User: The target is a copper(I)-binding protein from Jannaschia: MFRTAIVTLFAAFAAFPATADMKALGDIHIEGPMLRATPPNAPVAGGFVTIVNHGETDDTLVSASIEGPLAERVELHEMTMNEGVMTMSEVAGGIAIPAGETVILAPGGLHLMLMGLTEPLTAGDTHLVTLTFAEAGDVTIGFPVLTLGEIRAKAAEDATMDHSGEGHGDGGHMKHGN

The starting minibinder is: ELRLRFPKRDIDVELIKEGDRVRLKEKRSDLTEEQLEIIAGYYIVMMGVPDDEEAEEREYERVLASLRRAVQ

Where do they meet?

Advisor: The binder's first strand pairs with the target strand carrying M86 and M88. Its first helix covers a largely hydrophobic target patch including V44, M113 and M115, and its second meets the target's P39–P43 loop. All structures and outcomes here are computed rather than measured, so real binding may differ.

User: Taking the starting design as the template, what does D51E do?

Advisor: This design is predicted to bind more weakly. The loop residue grazes target R152 instead of G149, while the binder's first strand loses some packing. The local contacts offer no clear explanation.

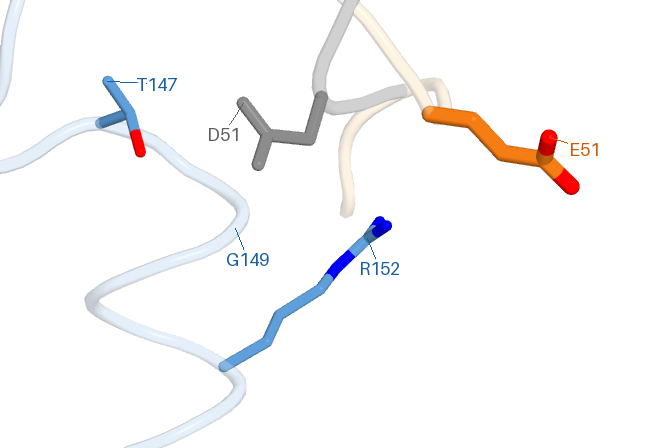
D51E near target T147, G149 and R152, with the old side chain gray, the new one orange and target residues blue. Dashes in these pictures mark polar contacts in a single prediction; a bond that most other predictions lack is treated as absent in the text.

User: And F6H?

Advisor: It is expected to reduce affinity. F6, in the first strand, rests against target H77, M88, S89 and E90, whereas histidine reaches only M115. The more polar ring probably suits this surface less well.

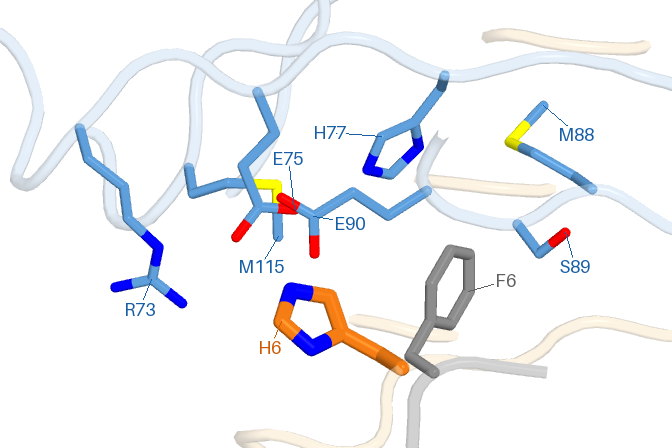
F6H with target H77, M88, S89, E90 and M115.

User: What about Y60V?

Advisor: The design is expected to be a far weaker binder. Y60, in the second helix, lies along target P39, N41, A42 and P43 and hydrogen-bonds to the N41 backbone. Valine, short and lacking a hydroxyl, keeps only P39.

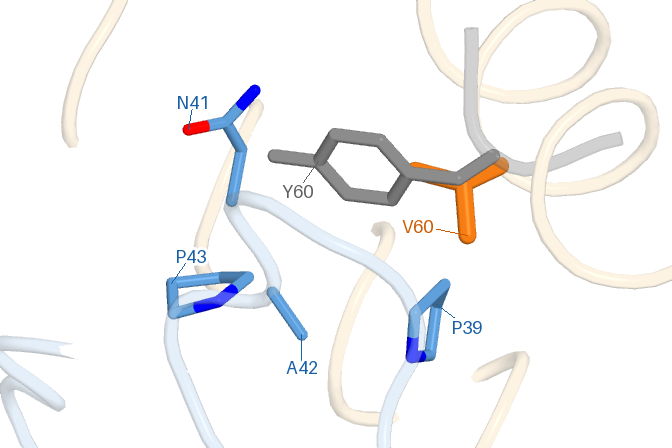
Y60V with target P39, N41, A42 and P43.

User: How does L4R fare?

Advisor: It is predicted to be damaging. Leucine sits against target M88, but arginine finds no lasting partner. The binder shifts and its first strand loses backbone bonds to target M86, suggesting that charge fits poorly at this strand position.

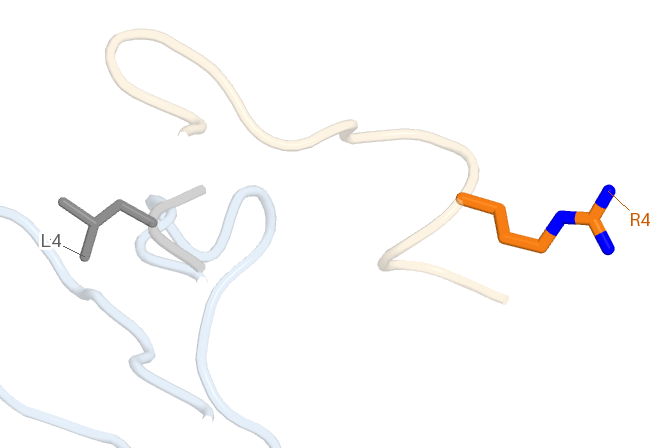
L4R, with the old binder overlaid on the new pose.

User: What happens with Y60N?

Advisor: The design is predicted to bind more weakly. Asparagine keeps none of tyrosine's hold on the target loop, so the large ring probably matters. The contacts do not explain why valine fares worse still.

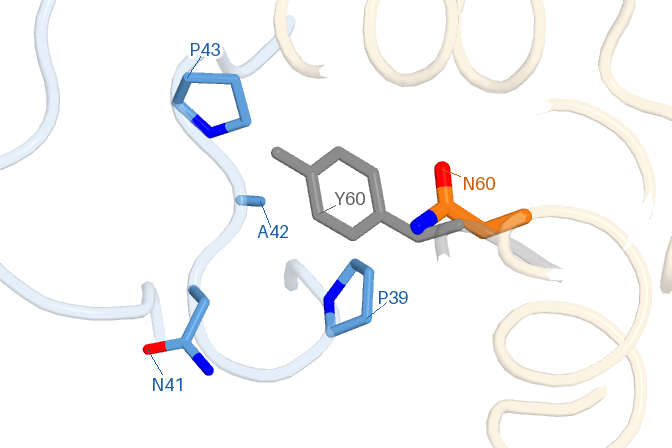
Y60N with target P39, N41, A42 and P43.

User: And F6R?

Advisor: This edit is expected to reduce affinity sharply. The packing around target H77 and M88 disappears, and the binder moves, losing backbone bonds to target M86. As with histidine, a polar replacement seems a poor match for this surface.

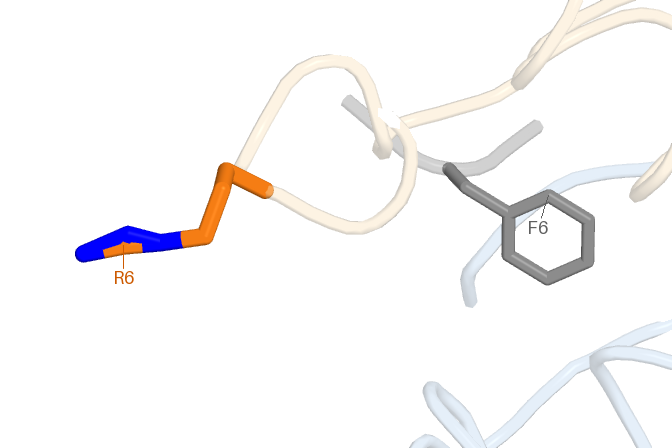
F6R, with the old binder overlaid on the new pose.

User: What does R9P do?

Advisor: It is predicted to be advantageous, and this design becomes the template. In the loop after the first strand, R9 forms a salt bridge with target E75 and touches M115, but also sits near the positive R73. Proline has no steady partner, and the strand pairing rearranges, with binder R5 now bonding to the backbone of target M86. Relief from repulsion or a stiffer loop may be responsible.

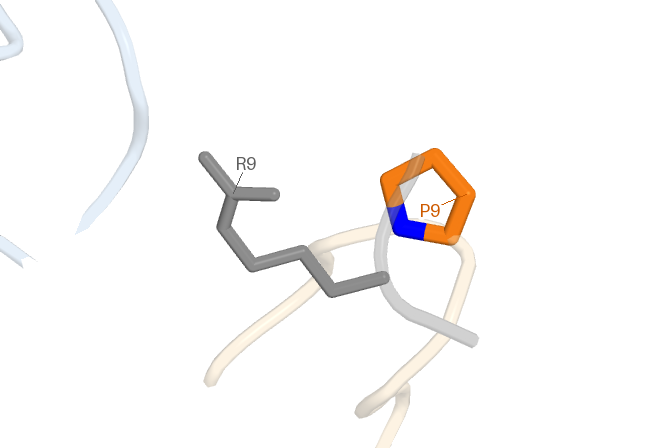
R9P, with the old binder overlaid on the new pose.

User: How does Y60N fare on this template?

Advisor: The design is predicted to bind much more weakly. Asparagine again gives up the packing along the target's P39–P43 loop and the hydrogen bond to N41. The rearranged strand apparently cannot make up for them.

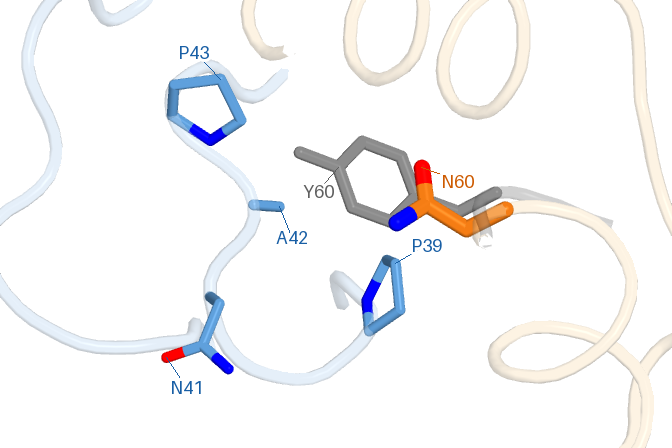
Y60N beside target P39, N41, A42 and P43.

User: What about K8L?

Advisor: It is expected to enhance affinity and joins R9P in the template. K8, in the first strand, has salt bridges to target E75 and E90 but lies close to R73. Leucine makes no lasting contact, while binder L2 gains packing against target M81 and G84, and binder R3 a backbone bond to G84. Removing another positive charge near target R73 may help the strand settle, though the local contacts alone do not explain the gain.

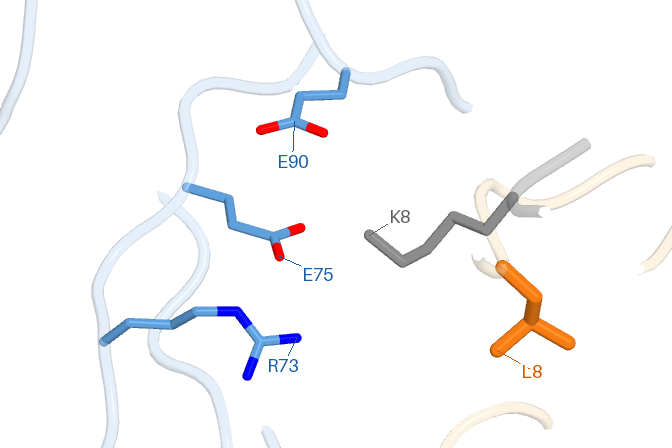
K8L with target R73, E75 and E90.

User: And E56Q?

Advisor: The edit is predicted to be tolerated, with little change, so the template stays. This second-helix residue loses its salt bridge to target R36 but still rests on P39. Either the bridge contributes little or new packing along the binder's first strand offsets its loss.

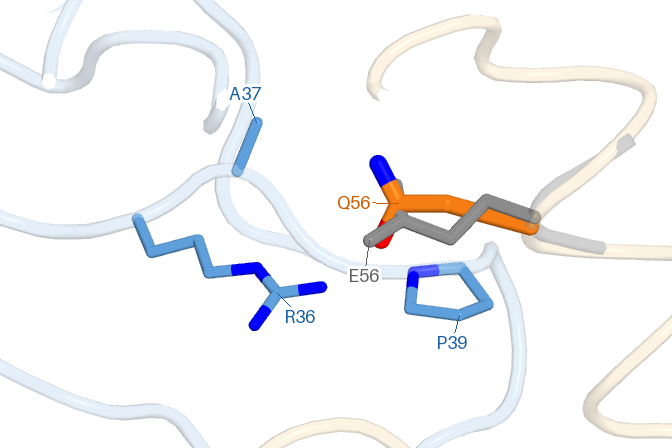
E56Q with target R36, A37 and P39.

User: What comes of P7S?

Advisor: The design is predicted to bind more tightly, and the edit is carried forward. Proline leans on target M88 and S89, whereas serine forms a backbone hydrogen bond with M88. Proline lacks the amide hydrogen used in strand pairing, so restoring it plausibly helps. Binder L8 also settles against target H77, M88 and S89, although some packing earlier in the strand is lost.

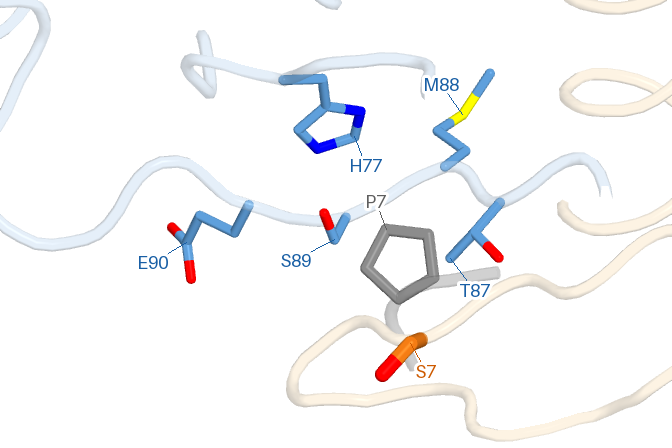
P7S with target H77, T87, M88, S89 and E90.

User: How about G48P?

Advisor: Predicted affinity is about the same, and the template keeps glycine. In this loop, G48 hydrogen-bonds through its backbone to target R152. Proline only brushes that arginine, but neighbouring binder V49 picks up a backbone bond to it, which may compensate.

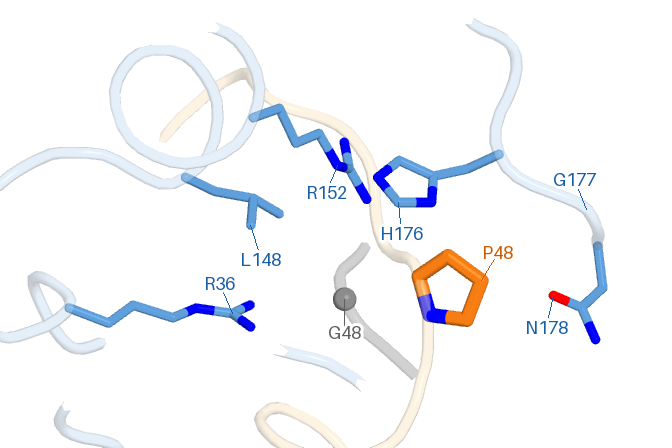
G48P with target R36, L148 and R152.

User: What does Y42F do?

Advisor: It is predicted to be tolerated, without a gain, and is not kept. From the first helix, either ring covers target V44, H77, M88, M113 and M115. The ring therefore seems to matter more than the hydroxyl.

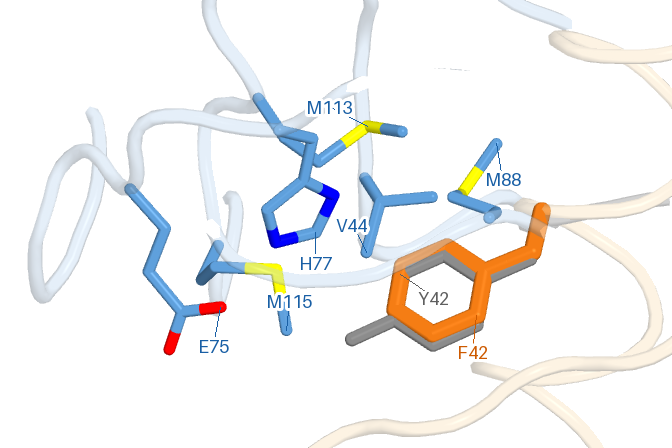
Y42F with target V44, H77, M88, M113 and M115.

User: And E56Q on the current template?

Advisor: The design is expected to bind about as well, leaving the template unchanged. Glutamine again keeps target P39 and loses the salt bridge to R36. This time nothing changes elsewhere, which suggests that the bridge adds little.

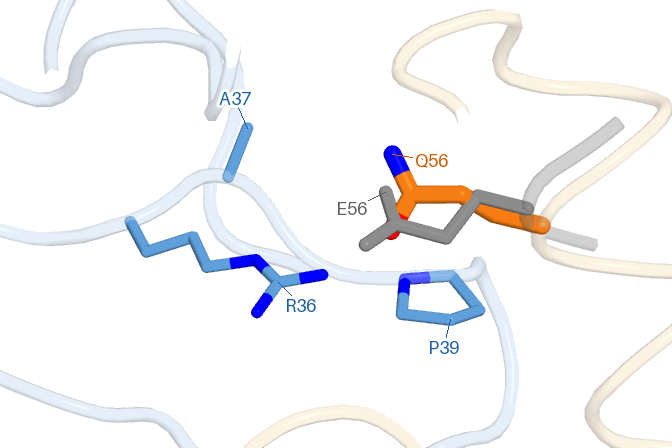
E56Q beside target R36, A37 and P39.

User: What about V45I?

Advisor: No real change in affinity is predicted, so valine stays. In the first helix, valine touches target M88 and M113, while isoleucine touches V44, A45 and M113. It looks like an even trade of hydrophobic contacts.

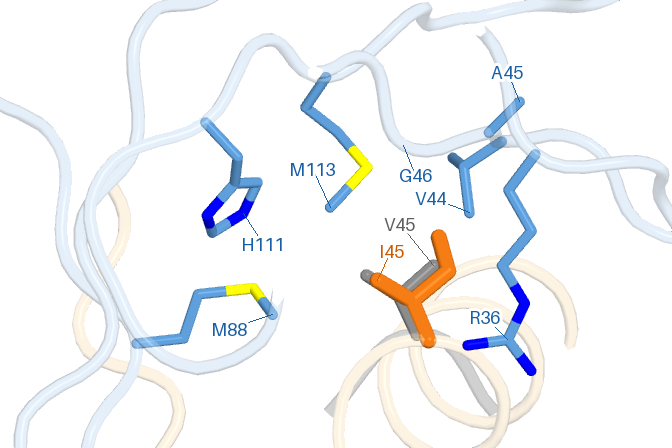
V45I with target V44, A45, M88 and M113.

User: How does P50A fare?

Advisor: This design is expected to be a weaker binder. The loop proline has no steady target contact, and alanine only skims target R36 and L148. Elsewhere, binder L8 and P9 lose some packing while Y42 gains hydrogen bonds. These mixed changes give no clear cause, but proline may help hold the loop's shape.

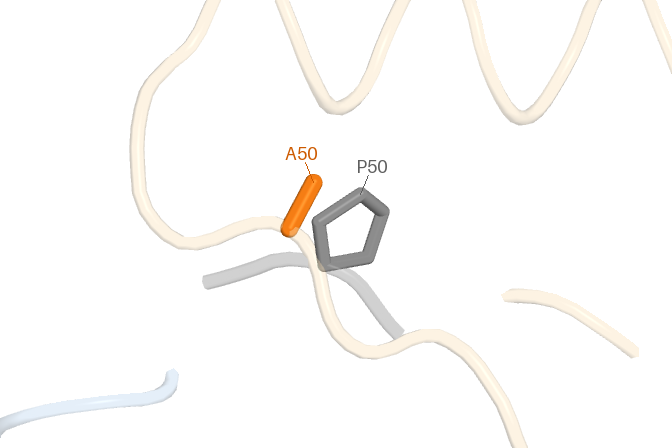
P50A in the binder.

User: Which design is best overall?

Advisor: R9P+K8L+P7S is expected to be a far stronger binder than the start, and its interface is modelled with confidence. Its sequence is: ELRLRFSLPDIDVELIKEGDRVRLKEKRSDLTEEQLEIIAGYYIVMMGVPDDEEAEEREYERVLASLRRAVQ

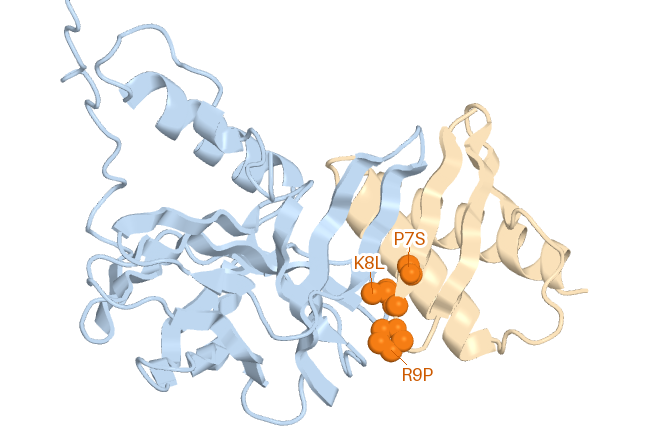
The final complex, with the target pale blue, the binder pale orange and the side chains of R9P+K8L+P7S as orange spheres.

User: So what does this target want from a binder?

Advisor: The predictions favor a strand that pairs with the backbone of target M86 and M88, with hydrophobic side chains at binder positions 4, 6 and 8 and a free backbone amide at 7. They also favor uncharged residues at 8 and 9, near target R73, even at the cost of salt bridges.

On the binder's helices, they support an aromatic ring at 42 and valine or isoleucine at 45 over the methionine-rich patch, and tyrosine at 60 along the target's P39–P43 loop. The charge at binder position 56 appears optional. They argue against arginine at 4, histidine or arginine at 6, small side chains at 60, and the loop edits P50A and D51E.